# Mutating a minibinder against a cold-shock DNA-binding protein

The target is a cold-shock DNA-binding family protein from Alphaproteobacteria.

Target sequence: MRHAAEVEGNAATLAVGLEVMVTATVKWFNPTKGFGFVTMSDGTPDAFLHISTIEPLGFRNLPQGAVVECEIGDGPRGLQVKTVLAVRNAETDTSGAEAEGTVKFFNTAKGFGFVVPDSGGPDVFVHARTLQQHGVAELQQGQRVRLVMANGPKGLQAVDVIPL

Starting binder: SSEEEYIEEVAREAIEFLVDLILKAGGGPPEDLTLEQFIDFMKFIFRENGIDPEKVRDRYERWYERFKEVYRAR

Backbone model:
Amino acid sequence: MRHAAEVEGNAATLAVGLEVMVTATVKWFNPTKGFGFVTMSDGTPDAFLHISTIEPLGFRNLPQGAVVECEIGDGPRGLQVKTVLAVRNAETDTSGAEAEGTVKFFNTAKGFGFVVPDSGGPDVFVHARTLQQHGVAELQQGQRVRLVMANGPKGLQAVDVIPL
Amino acid sequence: SSEEEYIEEVAREAIEFLVDLILKAGGGPPEDLTLEQFIDFMKFIFRENGIDPEKVRDRYERWYERFKEVYRAR
């Protein structure tokens, strides 16, 4: 035991709101009302999901079927998501298309590169002009970024790139 | 009966909580929460309160109408 006071405080917190790490699936989410539910495959009851738990990761909505890695525990009205740690199979909020990804390459001499989105799908084209317009000096292979995307004449392209 | 009074009190409190929750999130028309989503919320509440959600399946539409009334009154 590390500390009697901390253990007692932690034990009281754990007794009231036991938190466990799970992989859950979004049953539905209502972005205008700010809540939804997740399901677990192991027979655990559905857990309440509030928009405040996904906003820190840049989401205002999650589609049905998105996969969340999260901490769940007892809340005052039932089981609820306490913390969302990661989201898979989802796009970011409903205003503009956002995604997280990894820089595949960036050729400075030619002024372009590509990003592999975490969600899958086509690689996203990045032009040097977009980096310059948003104050990003350069990208490195393997660098983590957040993208704002749009369809362009030759496929998906970044309209903003934010280093993570 | 006292069981029926309990069920209706739980439903009333759940509706009040739901309205408060939604208004903090920005509001909008109450119909944006669908009947099916409302039912899932009510079942979640009833399970925590020891009420079999299927025992009351014929009441969810009335409670949804009540939710919309309470929401609009605020």

All structures and binding effects here were computed, not measured.

## F17D + Q37T

This mutant was predicted to bind far less tightly than the starting design, and it had no reliable pose. Binder Phe17 had packed on target Arg77, while binder Gln37 had touched target Trp28 and hydrogen-bonded to Asn30. Aspartate gives up the ring's broad surface, and threonine may be too short to replace glutamine.

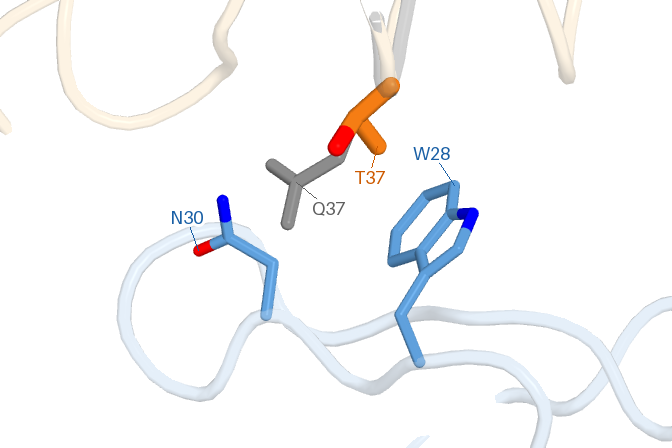
Q37T near target Trp28 and Asn30, overlaid on the earlier pose, with the old side chain gray, the new one orange and target residues blue. Here and below, any dashes link polar atoms that lie close in one sampled model; a bond that most other predictions lack is treated as absent in the text.

## A25Y + F41I

Versus the starting design, this was expected to be a much weaker binder. Binder Ala25 had only grazed target Thr32, Lys33 and Gly34, whereas binder Phe41 had rested on target Phe35 and Phe48. The model could not place the mutant confidently. Tyrosine may have crowded the interface, or isoleucine may have fitted the target's rings poorly.

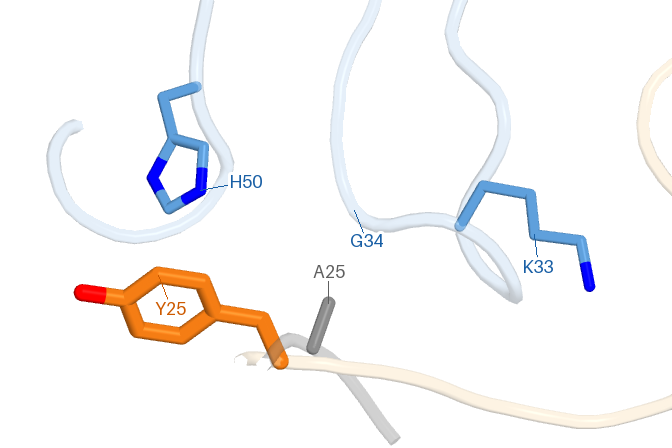
A25Y beside target Lys33, Gly34 and His50.

## Q37E + F41K + F44Y

Predicted binding was judged far worse than the start, with no dependable pose. Lysine at binder position 41 put a charge where a ring had met target Phe35 and Phe48, a likely burial penalty. Glutamate also removed the amide with which binder Gln37 had bonded to target Asn30, and tyrosine added a hydroxyl to binder Phe44, which had packed on target Phe37, Phe48 and Arg77 through Leu79.

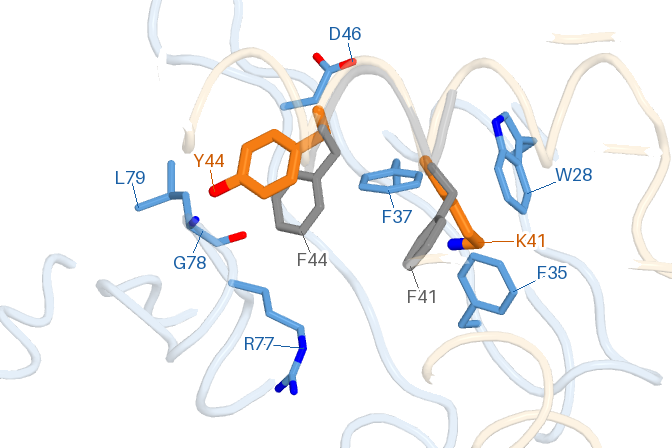
F44Y and F41K overlaid on the earlier pose, near target Phe35, Phe37 and Arg77.

## I22A + L33P + F41W

The computational call was far worse than the start. Binder Ile22 and loop residue Leu33 had both packed on target Lys33 and Phe35. Alanine removes much of that greasy surface, proline restricts the backbone, and tryptophan needs more room than binder Phe41 did. With no convincing pose, I couldn't separate these explanations.

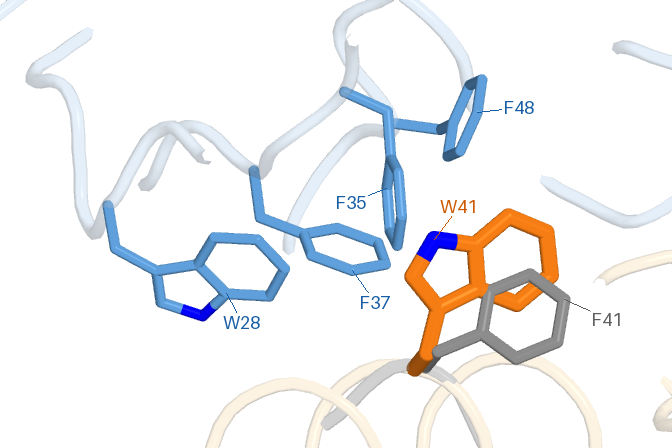
F41W overlaid on the earlier pose, among target Trp28, Phe35, Phe37 and Phe48.

## F17Q + D40E

The predicted hold on the target became far looser, and no trustworthy pose emerged. Binder Asp40 had formed a salt bridge with target Lys27, hydrogen-bonded to Trp28 and packed on Trp28 and Phe37. Glutamate keeps the charge, but its extra carbon could upset that geometry. Binder position 17 also lost its ring against target Arg77.

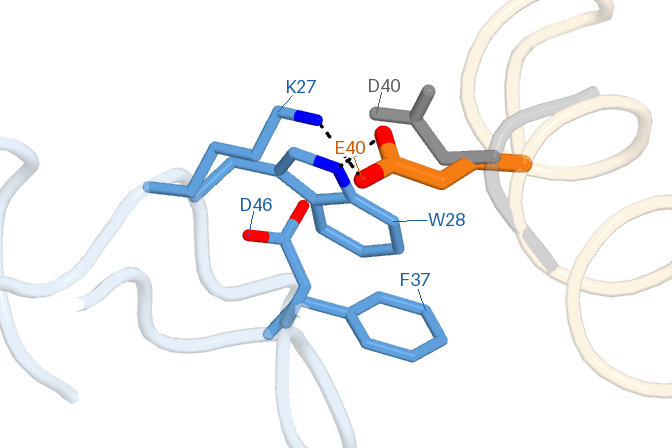
D40E with target Lys27, Trp28, Phe37 and Asp46.

## P29I + F44Q

This mutant was expected to bind much more weakly than the start, and its placement was uncertain. Binder Pro29 had hydrogen-bonded to target Lys33 through its backbone. Isoleucine could do that too, but might loosen the loop. Glutamine at binder position 44 removed a ring from target Phe37 and Phe48, probably leaving them poorly covered.

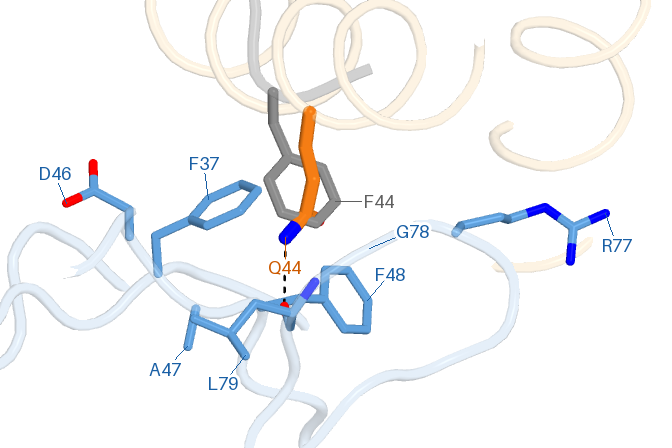
F44Q beside target Phe37, Phe48 and Arg77 through Leu79.

## F44W + E48N

Compared with the start, this was predicted to be the stronger binder. Binder Trp44 kept the packing on target Phe37, Phe48, Arg77 and Gly78, and exchanged packing on Leu79 for a hydrogen bond to its backbone. Tryptophan suits such a spot because it combines a large ring with an NH donor.

Binder Asn48 still touched target Arg77 and Gly78, as glutamate had, and added hydrogen bonds to the backbone of Pro76 and Arg77. Binder Leu21 lost contact with target His50. Either mutation could explain the gain, and both were carried forward in the best design so far.

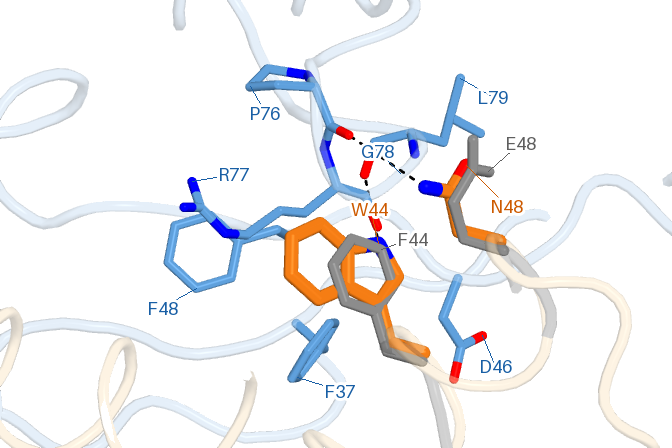
F44W and E48N against target Phe37, Phe48 and Pro76 through Leu79.

## Q37K + F41H

Modelled binding was judged far worse than that of the best design so far, with no reliable pose. Binder Phe41 had been packing on target Phe35 and Phe37, and the smaller, more polar histidine probably suited them less well. Lysine at binder position 37 may also have disrupted glutamine's contacts with target Trp28 and Asn30.

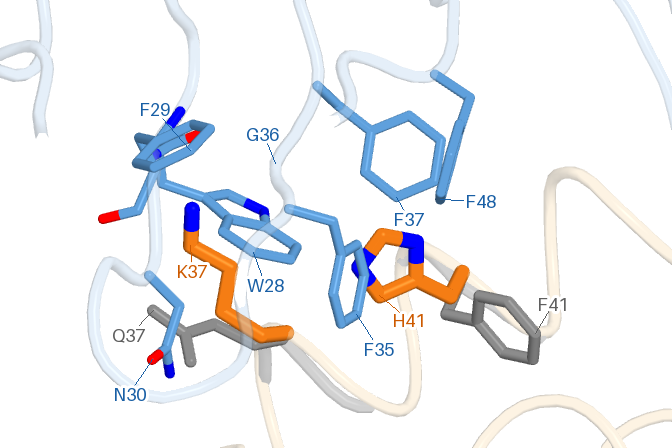
Q37K and F41H overlaid on the earlier pose, near target Trp28, Asn30, Phe35 and Phe37.

## F41W + N48K

The prediction here was worse than the best design so far. Binder Trp41 kept target Phe35 but touched Phe48 in place of Phe37. Binder Lys48 gave up asparagine's hydrogen bonds, instead forming a salt bridge with target Asp74, bonding to the Gly75 backbone and packing along Pro76 through Gly78. These contacts look reasonable and don't readily explain the loss.

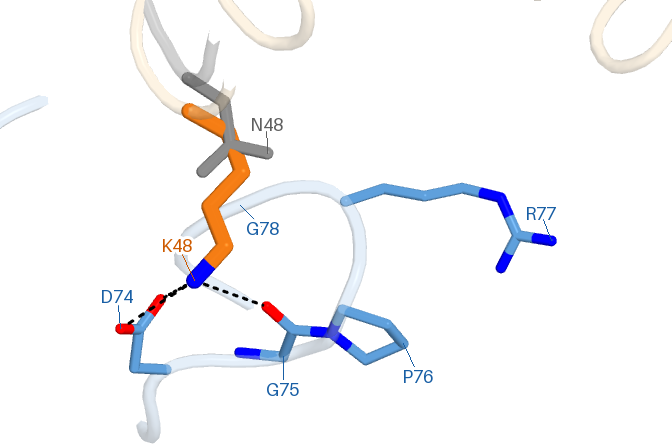
N48K beside target Asp74 through Gly78.

## F17L + G28E

The modelled grip was far looser than in the best design so far. Binder Leu17 still packed on target Arg77. Binder Glu28 kept glycine's backbone bond to target Lys33 and added contact with Thr32. However, binder Gly27 lost its bond to target Lys33, and binder Asp40 came close to the like-charged target Asp46. Replacing a flexible glycine may have strained the loop, though the smaller side chain at 17 could also matter.

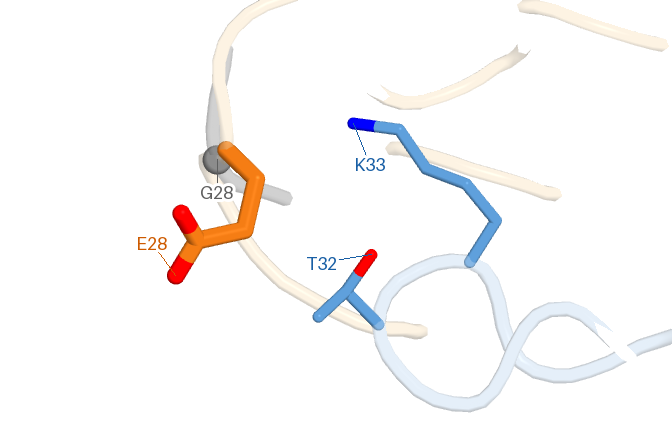
G28E next to target Thr32 and Lys33.

## I22E + Y71T

This mutant was predicted to bind less tightly than the best design so far. Binder Glu22 kept isoleucine's packing on target Lys33 and added a salt bridge, while binder Thr71 lost tyrosine's faint contact with that lysine. Binder Ala25 and Asp32 gained packing on target Lys33 and Thr32, respectively. Perhaps the bridge didn't repay the cost of stripping water from glutamate.

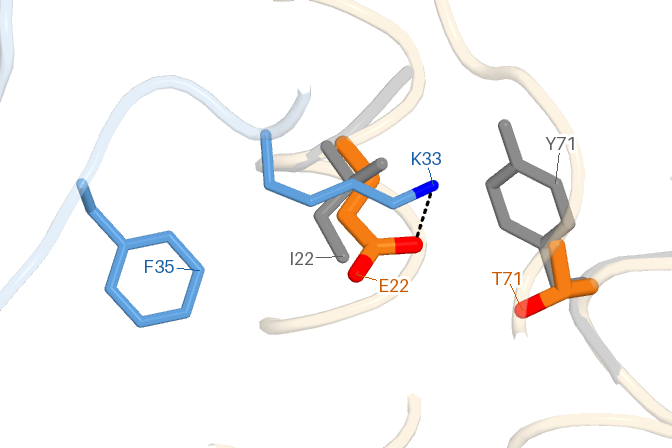
I22E and Y71T near target Lys33 and Phe35.

## L21W + G28E

Against the best design so far, this was modelled as a much weaker binder, and it lacked a credible pose. Binder Leu21 had fitted against target Phe35 and Phe48, where tryptophan may be too bulky. G28E again replaced a loop glycine bonded to target Lys33, so bulk was not the only suspect.

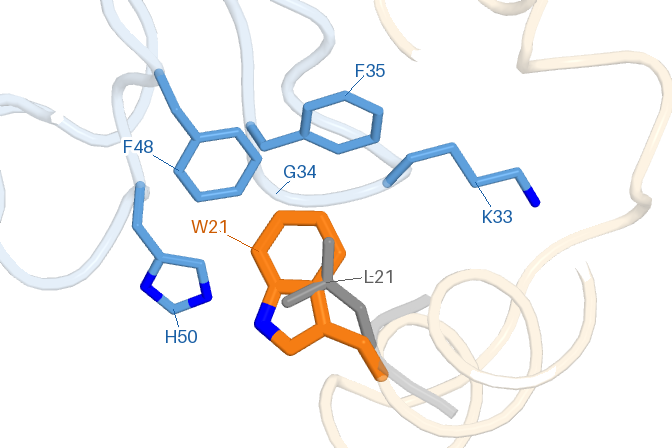
L21W overlaid on the earlier pose, near target Phe35, Phe48 and His50.

## F17L + L33Q + D40E

Computed binding was rated far below the best design so far, and the pose was unresolved. Glutamine made binder position 33 polar where leucine had covered target Lys33 and Phe35. The other mutations trimmed the side chain facing target Arg77 and lengthened the acid paired with target Lys27. Any of them could have contributed.

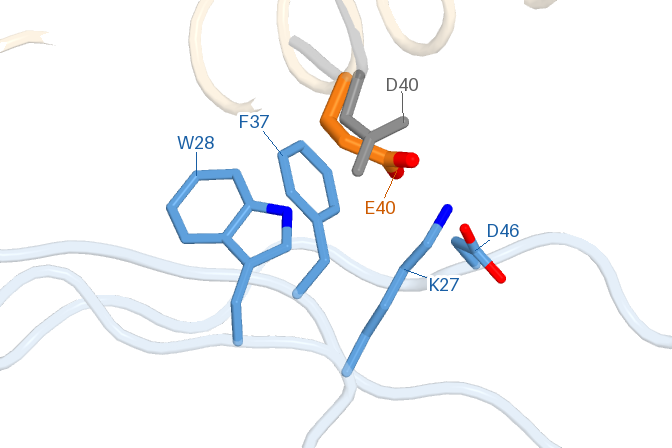
D40E overlaid on the earlier pose, with target Lys27, Trp28, Phe37 and Asp46.

## L33A + Q37S + N48L

The predicted verdict was far worse than the best design so far. Shortening binder Leu33 and Gln37 probably thinned the contact with target Lys33, Phe35, Trp28 and Asn30. Leucine's side chain also cannot make binder Asn48's hydrogen bonds to the target backbone. No reliable pose was available to check either idea.

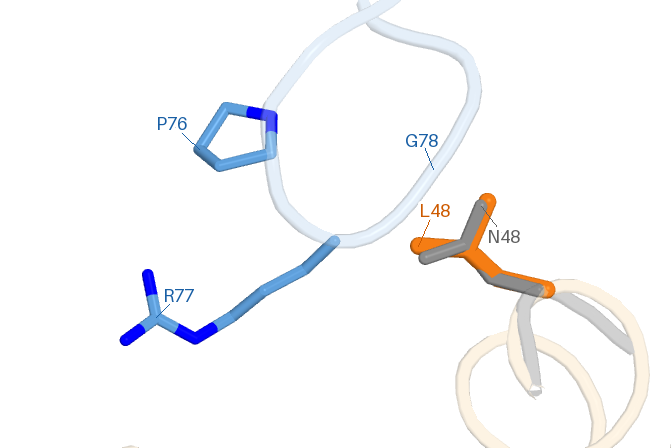
N48L overlaid on the earlier pose, beside target Pro76, Arg77 and Gly78.

## L18W + N48F

The expected hold was much looser than in the best design so far. Binder Trp18 touched target Phe35, as leucine had, and binder Phe48 packed on target Pro76 through Gly78 without asparagine's hydrogen bonds. Binder Leu21 regained target His50, but binder Phe41 lost target Phe35. The bulkier residue at 18 may have displaced that ring.

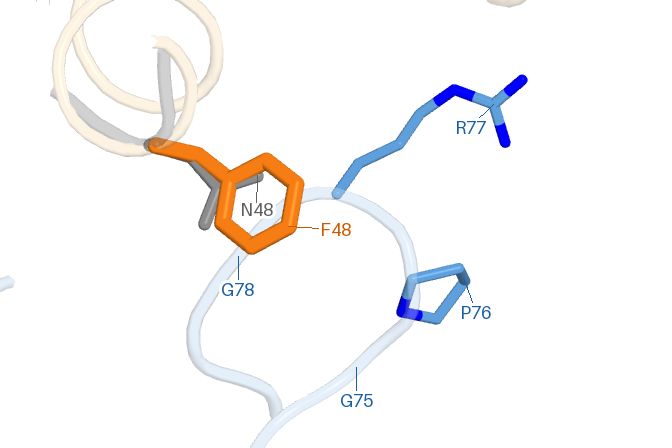
N48F against target Gly75 through Gly78.

## L21M + A25K + F67Y

This mutant was predicted to bind more tightly than the best design so far. Binder Met21 kept leucine's packing on target Phe35 and Phe48 and also reached His50, plausibly helped by its flexible, unbranched chain. Where alanine had made only glancing contact, binder Lys25 packed on target His50 and Ile51 and formed a salt bridge with Glu55. Lysine's hydrocarbon stem and charged tip suit that mixed surface.

Binder Tyr67 brushed target Lys33, where phenylalanine had had no steady contact, and binder Tyr71 gained a hydrogen bond to the same lysine. All three mutations were kept, though none was tested separately.

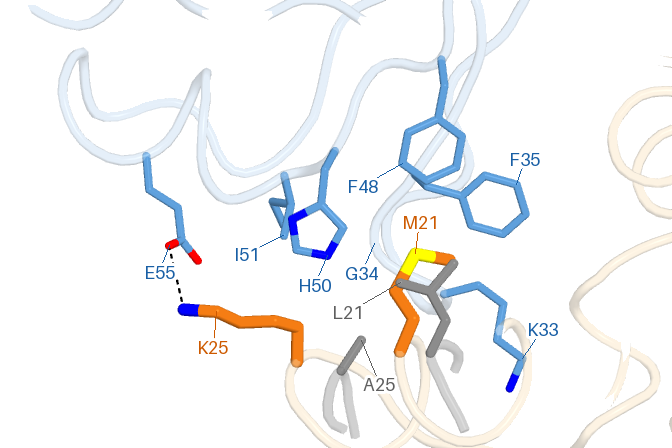
L21M and A25K near target Phe35, Phe48, His50, Ile51 and Glu55.

## D40Q + N48D + Y71F

Relative to the new best design so far, this was expected to be a far weaker binder, with no dependable pose. Each mutation removed a polar feature from the binder: Asp40's charge for target Lys27, Asn48's amide donor for the target backbone, and Tyr71's hydroxyl for target Lys33. Their losses may have added up.

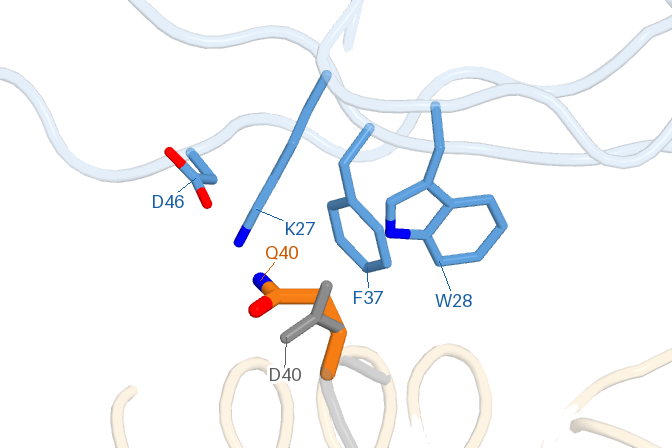
D40Q overlaid on the earlier pose, near target Lys27, Trp28, Phe37 and Asp46.

## G27S + F41I

Predicted binding was judged far worse than that of the best design so far. Binder Ser27 preserved glycine's backbone bonds to target Thr32 and Lys33. Binder Ile41 kept target Phe35 and Phe37 but lost Phe48. Binder Lys25 also lost target Ile51, and binder Asn48 lost its bond to the target Arg77 backbone. I suspect isoleucine underfilled the site, although serine wasn't ruled out.

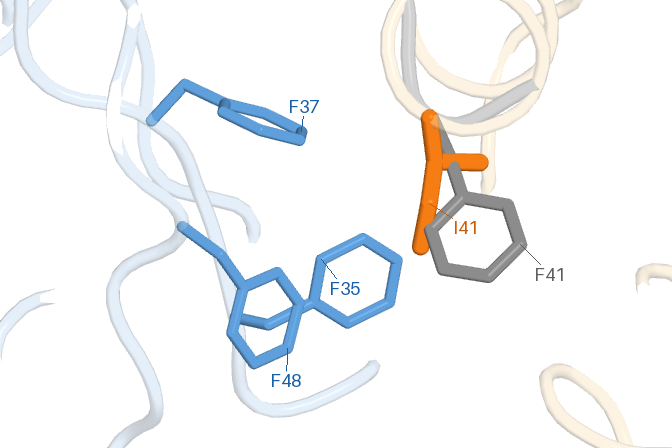
F41I among target Phe35, Phe37 and Phe48.

## N48W + K68L

The computed call was better than the best design so far, and both mutations were kept. Binder Trp48 gave up asparagine's hydrogen bonding but packed on target Asp74 as well as Arg77 and Gly78. Its broad ring may cover that stretch well enough to compensate. Binder position 68 had no steady target contact as lysine or leucine, so any contribution was probably indirect.

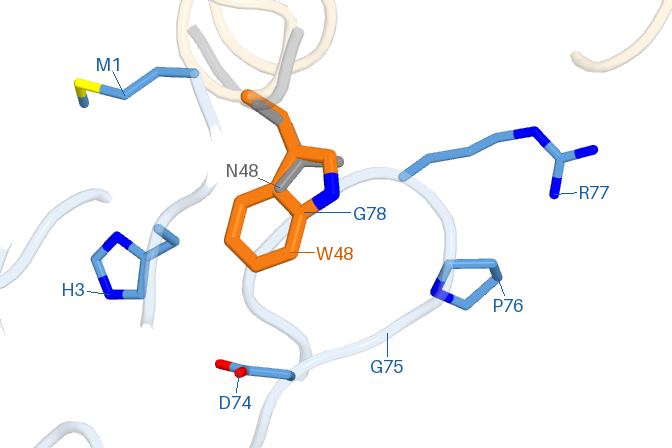
N48W beside target Asp74 through Gly78.

## What this target wants from a binder

The best design overall carried L21M + A25K + F44W + N48W + F67Y + K68L, with position 48 having gone from glutamate through asparagine to tryptophan. It had a confidently modelled interface and was predicted to bind far better than the start.

Final binder: SSEEEYIEEVAREAIEFLVDMILKKGGGPPEDLTLEQFIDFMKWIFRWNGIDPEKVRDRYERWYERYLEVYRAR

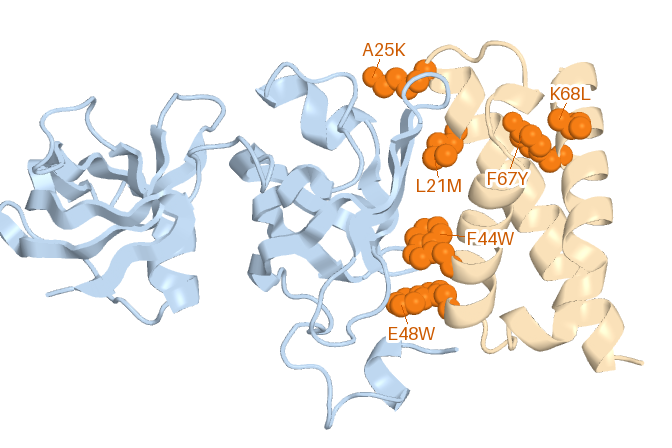
The final complex, with the target pale blue, the binder pale orange and side chains that differ from the start as orange spheres.

Every mutant combined mutations, so individual preferences are inferences. The predictions favor hydrophobic cover over target Phe35, Phe37 and Phe48, supplied by binder Leu18, Met21, Ile22, Leu33, Phe41 and Trp44. Every mutant that replaced binder Phe41 fared worse, whether the substitute was larger, smaller or charged.

Around target Arg77, they favor binder Phe17, Ile45 and tryptophans at 44 and 48, with Trp44 also bonding to the target Leu79 backbone. Position 48 appeared in improved designs as both asparagine and tryptophan, while the mutant with phenylalanine there lost, so a ring was no guarantee.

The favored polar contacts pair binder Asp40 with target Lys27 and Trp28, binder Gln37 with target Asn30, and binder Lys25 with target Glu55. Target Lys33 is held by binder Tyr71 and the backbone of binder Gly27, Gly28 and Pro29.

The predictions argue against disturbing that loop, changing the length or charge of binder Asp40, putting tryptophan at binder positions 18 or 21, or making the hydrophobic center polar. A new salt bridge was not enough to mark an improvement: mutants that gained one at binder position 22 or 48 were still predicted to bind more weakly.